# Fitting a helical minibinder to a MoaF-related domain

A helix lying across a β-sheet has to make its contacts with whatever side chains the strands present. On this target, the MoaF-related domain-containing protein from Liquorilactobacillus nagelii, those included small polar threonines, greasy valines and leucines, and scattered charges. The chemical problem was to cover the nonpolar surface without stranding the polar groups beside it.

Target sequence: MVKYKIVGHEYLFDFGENAKYQLKFKSETELEVKVVADSYFKSGIVNHFTIEMTEVRDGLYLLTWTEPDSGNTVSHVDDFTAKVAYTNITNVPDNQFWRLKGTIKQLKD

Starting binder, 67 residues: QPFDQFELLASLGPPTKAELPRLRRRAEDMLAEIGDVLPEEIDRFLEVLVGHVRRAREAQRARRERQ

A model of the two together, with the target as the first chain:
Amino acid sequence: MVKYKIVGHEYLFDFGENAKYQLKFKSETELEVKVVADSYFKSGIVNHFTIEMTEVRDGLYLLTWTEPDSGNTVSHVDDFTAKVAYTNITNVPDNQFWRLKGTIKQLKD
Amino acid sequence: QPFDQFELLASLGPPTKAELPRLRRRAEDMLAEIGDVLPEEIDRFLEVLVGHVRRAREAQRARRERQ
Repeated sequence: MVKYKIVGHEYLFDFGENAKYQLKFKSETELEVKVVADSYFKSGIVNHFTIEMTEVRDGLYLLTWTEPDSGNTVSHVDDFTAKVAYTNITNVPDNQFWRLKGTIKQLKD
Repeated sequence: QPFDQFELLASLGPPTKAELPRLRRRAEDMLAEIGDVLPEEIDRFLEVLVGHVRRAREAQRARRERQ
């Protein structure tokens, strides 16, 4: 039995004061990310990404994608049961990487 | 110790069998704070991670060629 249906829902991913995003899972491959707080981008900016979503166990997902414009490579380990997320972002062109831990909160709708 | 994510993604070739031990350690590191992770769950993460690394290296190669 599948306990978590994340497609069709929207979540606040809160990685800290300057790293908050609303992730809307439009399909298993389409993610809409709205910036709520970010050091470089204005609140309200919306990005669309093609992703791969893999359920490893009930409620535990690996999300993987690349961002062509920025050169970022992104993976998430998202635990919807514990409501904890880990993002791993690597930018090879700029020789930078970030690993952040945050929380997941389902938004109404 | 931080996992070696940059070196895994900076290579331009497809992932090789020789890289699998490093990729498995990365999968384990990504799951380090998740409770009660089973070996089969790590194996599934590894499988996905290999594909992700392959696609990321392809994207970086394409970006470099556009320079």

Every structure and binding outcome here came from prediction, and none from measurement. Each step made replacements in the running best binder, beginning with the starting design.

## 1. Q5D+F6M

Carrying Q5D+F6M, the binder was predicted to bind better than the starting design, and it became the running best. In helix 1, F6 had rested against target V92 and N95. M6 kept both and also reached T90, N91 and Q96, perhaps because a flexible chain followed this surface better than a rigid ring. In the adjoining loop, D5 lost the hydrogen bond from Q5 to target T90, and binder H52 lost its bond to the target V74 backbone. The wider reach of methionine was a plausible source of the gain, though it was not tested alone.

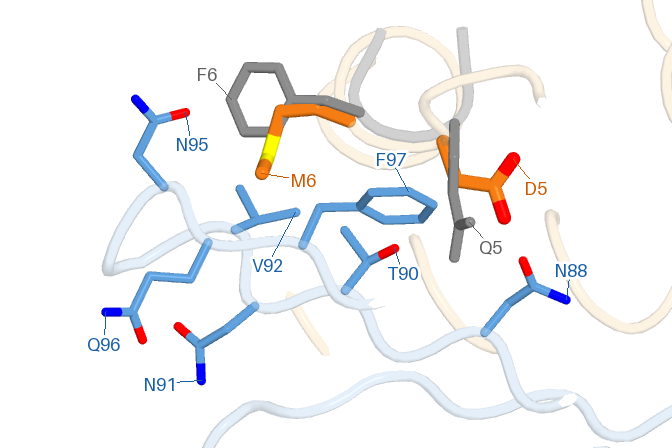
F6M and Q5D near target T90, V92, N95 and Q96, with old side chains gray, new ones orange and target residues blue. In every panel, a dashed line is a polar contact in that particular model; the text counts only contacts that most of the models share.

## 2. M6H+V48P

Our model suggested that M6H+V48P did not affect recognition of the target, so neither was kept. H6 gave up target N91 and Q96 but hydrogen-bonded to N95, possibly an even trade. In helix 3, P48 covered target T54 and L62 as valine had. Proline usually strains a helix, so this tolerance deserved caution.

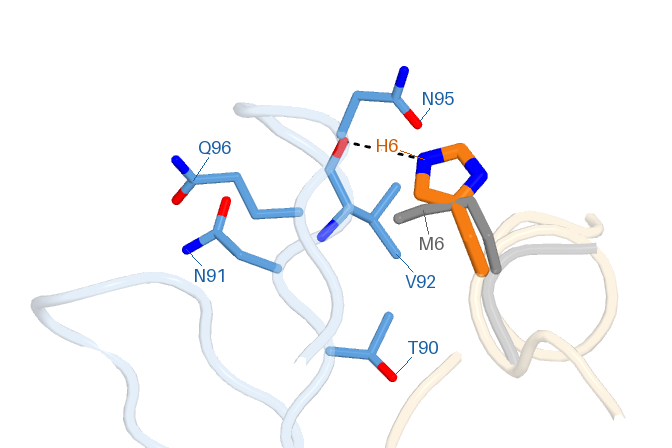
M6H beside target T90, N91, V92, N95 and Q96.

## 3. D4I+M6H

After D4I+M6H, the modelled interface was plausibly less stable, and the pair was dropped. D4 had only grazed target F97, whereas the backbone of I4 hydrogen-bonded to N88 and T90. H6 bonded to target N95 but retained only V92 of methionine's other packing partners. Binder residues 1 to 3 gained contacts, while R26 lost a hydrogen bond to target N88 and E33 its salt bridge to target K101. The N-terminus seemed to have settled differently, at a cost elsewhere.

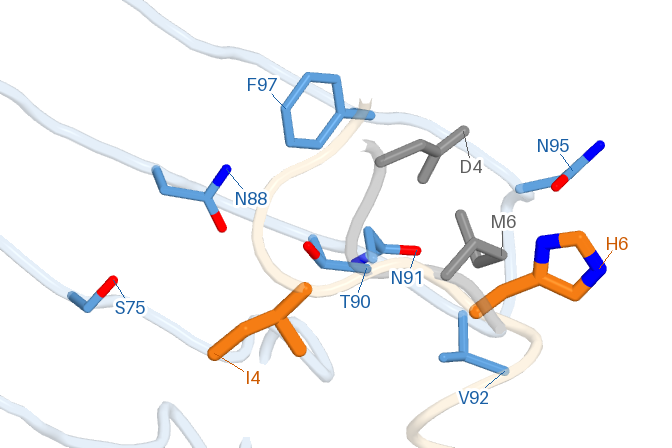
M6H and D4I near target N88, T90, V92, N95 and F97.

## 4. E41W+H52N

The binder with E41W+H52N was expected to bind far less avidly than the running best, and was discarded. Both positions lay in helix 3, where E41 had touched target V56 and formed a salt bridge with R57, and H52 had lain against target T64 and T73. Tryptophan removed the charge and asparagine the ring. The variant could not be placed reliably on the target, and either change might have been responsible.

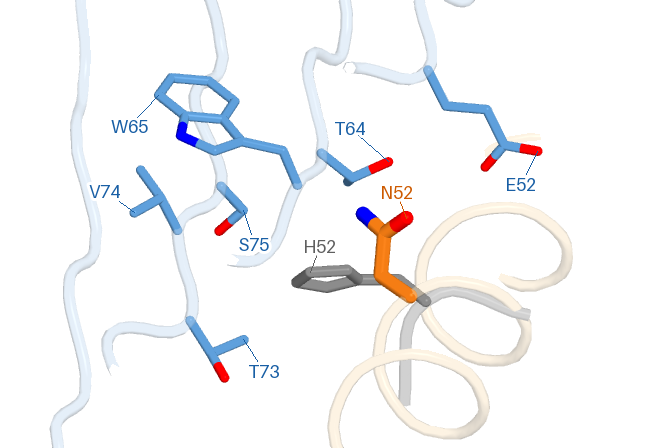
H52N near target T64, T73 and V74, with the variant laid onto the earlier design's pose.

## 5. R44H+R66V

With R44H+R66V, predicted binding matched the running best, which stayed in place. In helix 3, R44 had skimmed target T54 and E55. H44 settled against T54 and V56, but binder E41 lost its contact with V56, perhaps offsetting that. Near the C-terminus, R66 had brushed target P68, and V66 found no lasting partner.

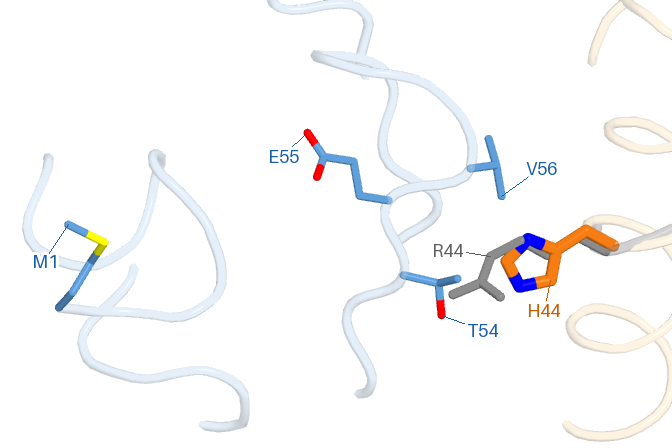
R44H beside target T54, E55 and V56.

## 6. Q60L+A62E

The model indicated that Q60L+A62E enhanced recognition, and both were carried forward. Late in helix 3, Q60 had touched target V92, and L60 extended that contact to P93. Leucine is a natural partner for these nonpolar side chains. Binder position 62 stayed off the interface, although an indirect contribution could not be excluded. Binder L9 also reached target V92, D5 met target T90, and H52 regained its bond to the target V74 backbone.

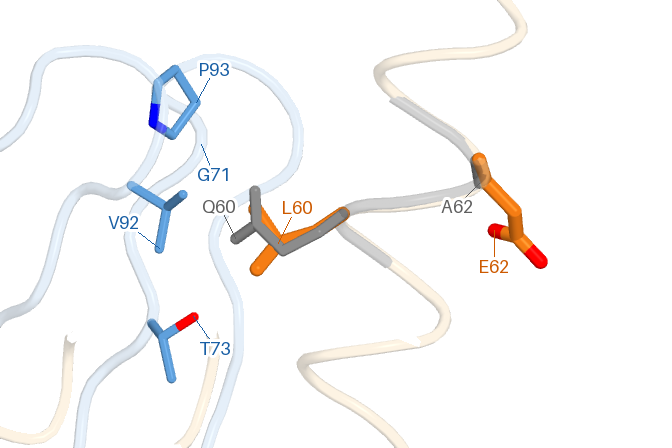
Q60L and A62E, with target G71, T73, V92 and P93.

## 7. R44L+F45A

The predicted interface after R44L+F45A was plausibly more stable, making this the running best. R44, by then hydrogen-bonded to the target E55 backbone, gave way to a leucine lying against T54 and V56. Next door, F45 had covered target L62 and V77, while A45 scarcely reached L62. Binder M30 now met target L62, suggesting that it used the vacated space, and R63 reached target P93. Binder E33 lost its hydrogen bond to target Y86 and salt bridge to K101. Nonpolar repacking may have outweighed the polar losses, but the two replacements could not be judged separately.

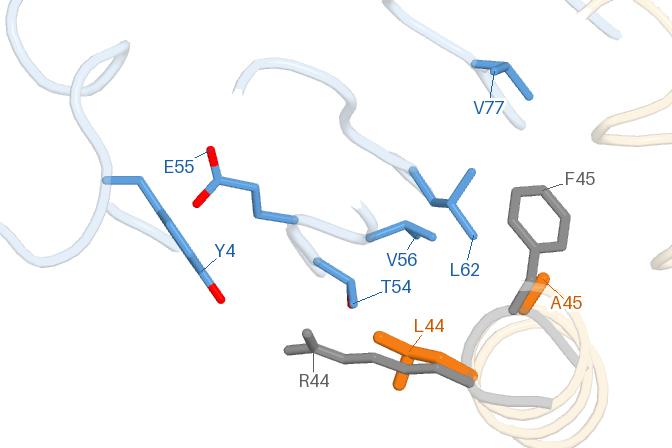
R44L and F45A near target T54, V56, L62 and V77.

## 8. F3T+R26K

The F3T+R26K binder was expected to bind as avidly as the running best, and was set aside. F3 had glanced off target N88 and R99, and T3 made no steady contact. In helix 2, R26 had been marginal to target S75 and N88, while K26 put its positive charge near R99. Binder D29 lost its salt bridge to target R99, but D5 gained contacts with target N88 and F97, possibly compensating.

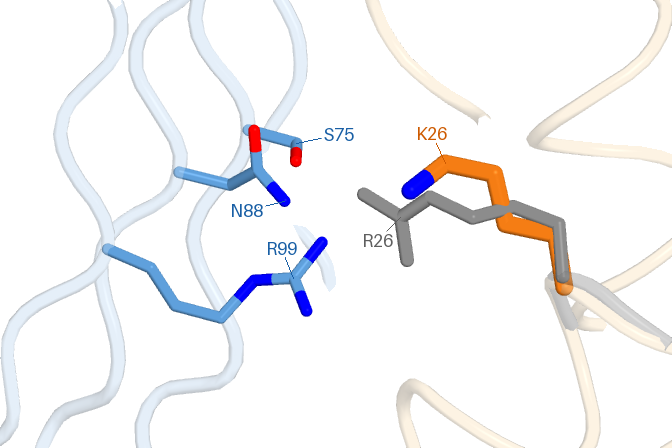
R26K near target S75, N88 and R99.

## 9. M6H+R55N

Carrying M6H+R55N, the binder was computed to bind like the running best, so the pair was not retained. This time H6 preserved the methionine's contacts and added hydrogen bonds to target N95 and the N91 backbone. In helix 3, N55 gave up arginine's salt bridge to target E52 and only brushed T66. Either these changes cancelled or neither mattered much.

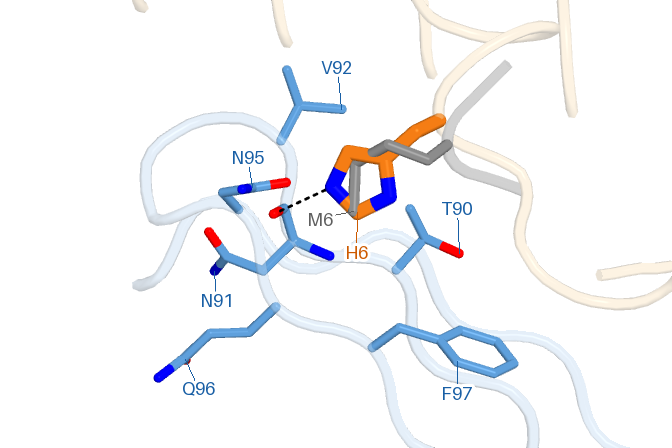
M6H among target T90, N91, V92, N95 and Q96.

## 10. L9Y+G35Y

In the model, L9Y+G35Y left recognition unchanged, and the running best stood. Y9 in helix 1 covered target T73, T90 and V92, just as leucine had. In the loop after helix 2, Y35 kept glycine's hydrogen bond to target R57. That bond used the binder's backbone, which probably explained its indifference to the side chain.

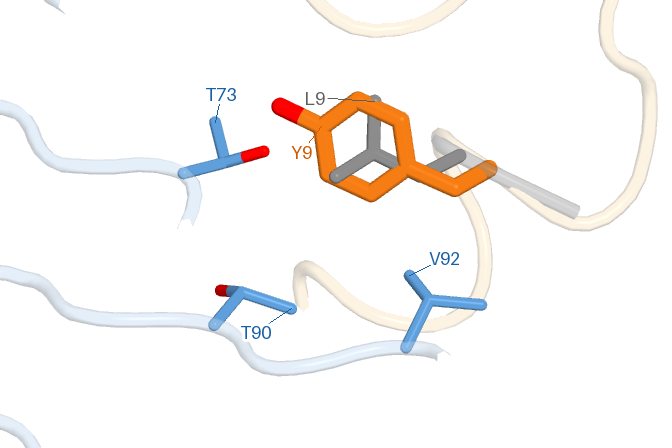
L9Y against target T73, T90 and V92.

## 11. F3I+L44I

After F3I+L44I, the computed interface was plausibly as stable as before, and neither was adopted. I3, like phenylalanine, hardly engaged target R99. I44 held target V56 but lost T54, and binder L9 lost target T90. These small packing losses were apparently tolerated.

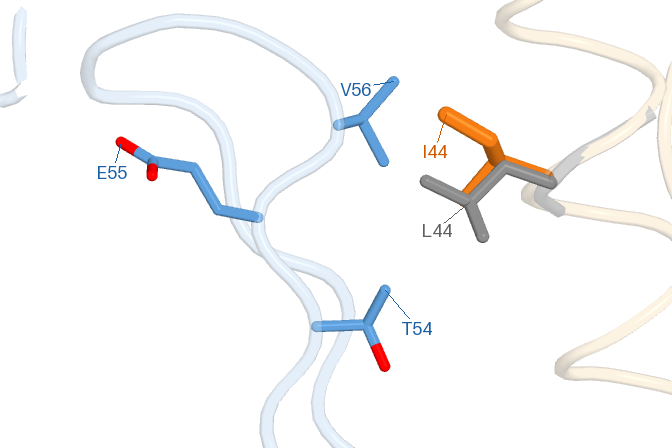
L44I beside target T54, E55 and V56.

## 12. D5S+M30W

With D5S+M30W, predicted avidity was level with the running best, which was retained. S5 hydrogen-bonded to target T90, where aspartate had simply rested. In helix 2, W30 kept methionine's partners, target L62 and V77, and spread to T64 and S75. However, binder D29 lost its salt bridge to target R99, and R63 lost target P93. There was room for a large ring, but no evident net benefit.

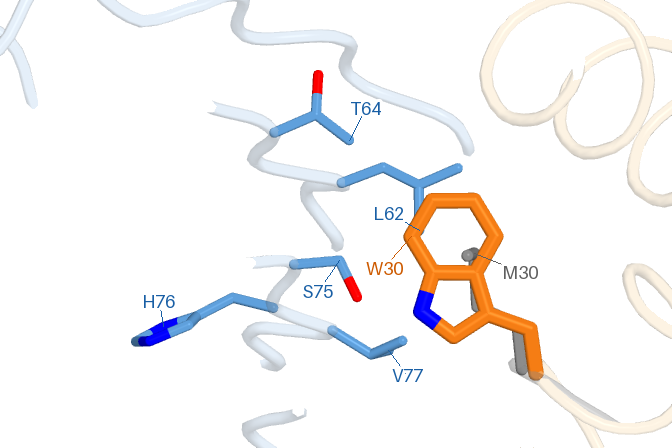
M30W over target L62, T64, S75 and V77.

## 13. P2F+L31A

Carrying P2F+L31A, the binder was predicted to bind far worse than the running best, and was rejected. No dependable binding arrangement emerged. P2 in the N-terminal loop had only brushed target R99, and L31 in helix 2 had barely reached target L62 and V77, so those contacts did not explain the result. Leucine might have supported the binder's own core, or proline its terminal shape.

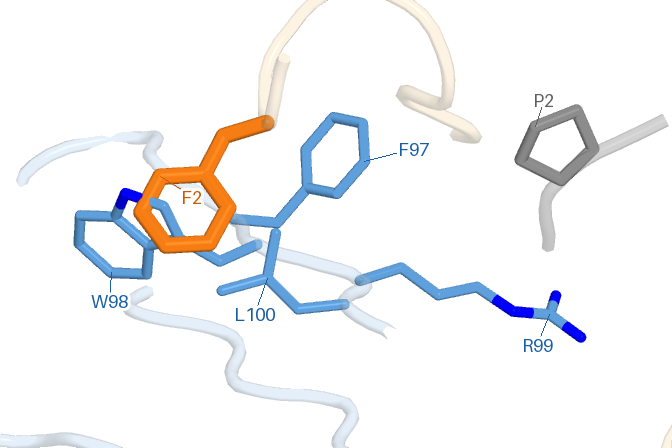
P2F near target F97, W98 and R99, with the variant laid onto the earlier design's pose.

## 14. L9I+G35K

Our model suggested that L9I+G35K made no real difference to recognition, so neither was kept. I9 retained target T73, T90 and V92, and the K35 backbone still bonded to target R57 despite the added positive charge. As in step 10, both positions accepted a different side chain while keeping their partners.

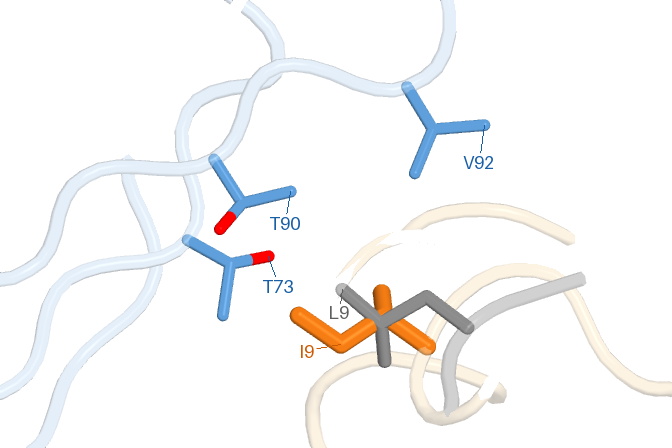
L9I against target T73, T90 and V92.

## 15. D4F+A56G

The modelled interface after D4F+A56G was plausibly about as stable, leaving the running best unchanged. D4 had by now been resting on target F97, but F4 made no lasting contact, and binder P2 met that ring instead. In helix 3, removing the methyl group of A56 loosened its contact with target T73. Neither original contact seemed essential.

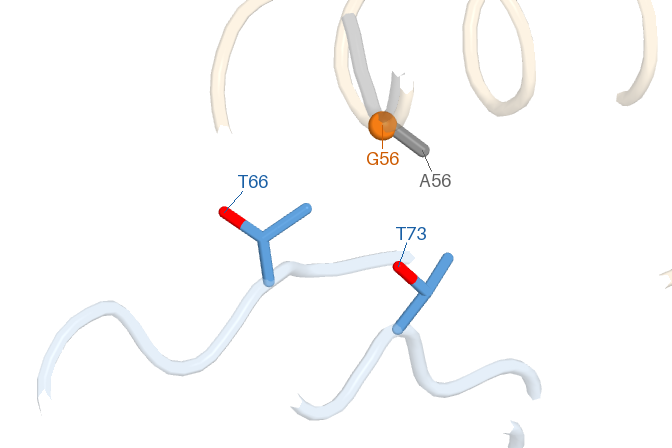
A56G near target T66 and T73.

## 16. L38W+R55Y

The L38W+R55Y binder was expected to bind much less avidly than the running best, and was discarded. It had no trustworthy position on the target. L38, in the loop before helix 3, had only skimmed target R57, while R55 had paired with target E52. Step 9 had tolerated losing that salt bridge, so aromatic bulk at one or both positions was a likelier, though unproven, cause.

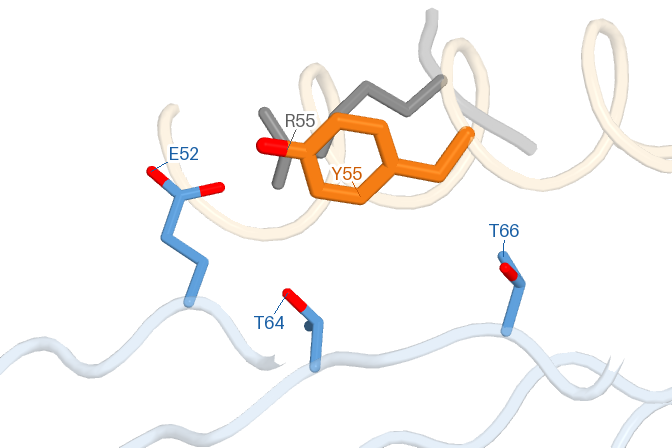
R55Y near target E52, T64 and T66.

## 17. F3L+E33Q

With F3L+E33Q, the binder was predicted to bind like the running best, and the pair was left behind. L3 lost phenylalanine's faint contacts with target N88 and R99. In the loop after helix 2, Q33 lay against target Y86 as glutamate had. Its charge may have mattered little because the salt bridge to target K101 was already gone.

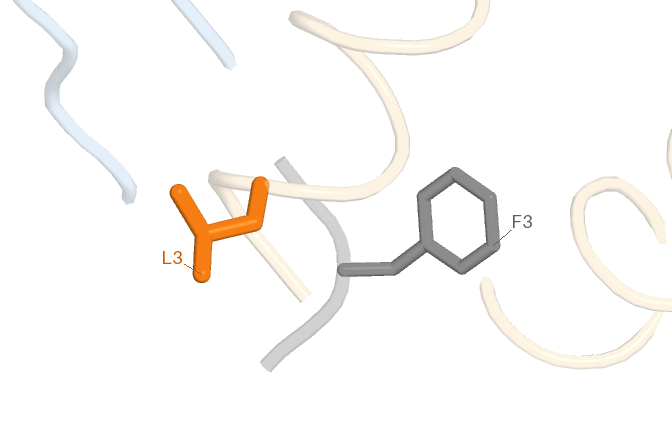
F3L, with the old binder laid onto the new pose and no target residue close enough to draw.

## 18. D4K+A59E

The model indicated that D4K+A59E did not alter recognition, and neither was adopted. K4 still rested on target F97 despite the reversed charge. In helix 3, E59 kept alanine's contact with target T66 and reached P68. Neither new charge formed a salt bridge with the target, which may be why little changed.

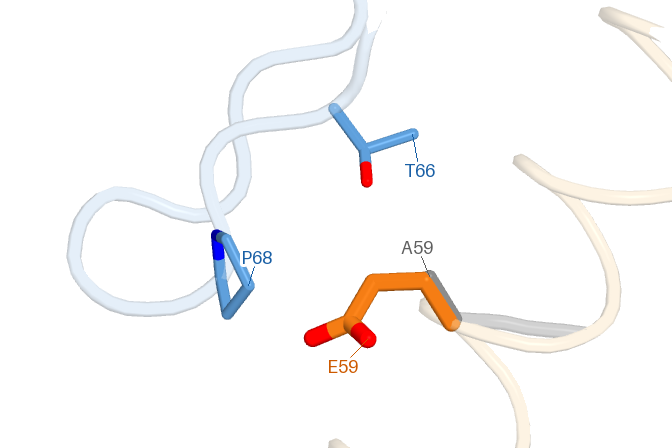
A59E beside target T66 and P68.

## What the target wants from a binder

The best design came from step 7 and carried Q5D+F6M+R44L+F45A+Q60L+A62E. It was predicted to bind far better than the starting design, with a confidently modelled interface.

Final binder: QPFDDMELLASLGPPTKAELPRLRRRAEDMLAEIGDVLPEEIDLALEVLVGHVRRAREALRERRERQ

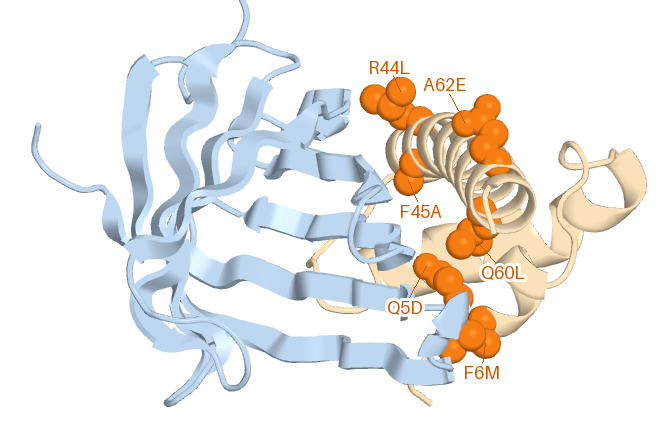
The final complex, with the target pale blue, the binder pale orange and side chains that differ from the start shown as orange spheres.

The predictions favored mostly nonpolar cover for two patches. Around target T90, V92 and P93, binder M6, L9 and L60 supplied it, with histidine tolerated at 6 in two of three pairings and tyrosine or isoleucine at 9. Across target T54, V56, L60, L62 and V77, it came from binder M30, I34, L44 and V48, alongside a small alanine at 45. Greater bulk at 9 or 30 brought no predicted gain.

The favored design also kept polar anchors. Binder E41 and the backbone at 35 and 36 held target R57, H52 lay over target T64 and T73 and bonded to the V74 backbone, and R63 bonded to the backbone of target P68 and D69. The salt bridges from binder D29 and R55 appeared more dispensable, and positions 3 and 35 accepted varied side chains.

The predictions argued strongly against E41W+H52N, P2F+L31A and L38W+R55Y, and less severely against D4I+M6H. Because these came in pairs, the cautious reading was to preserve E41 and H52, and to avoid shrinking L31 or placing large rings at 2, 38 or 55, even where the original residue hardly touched the target.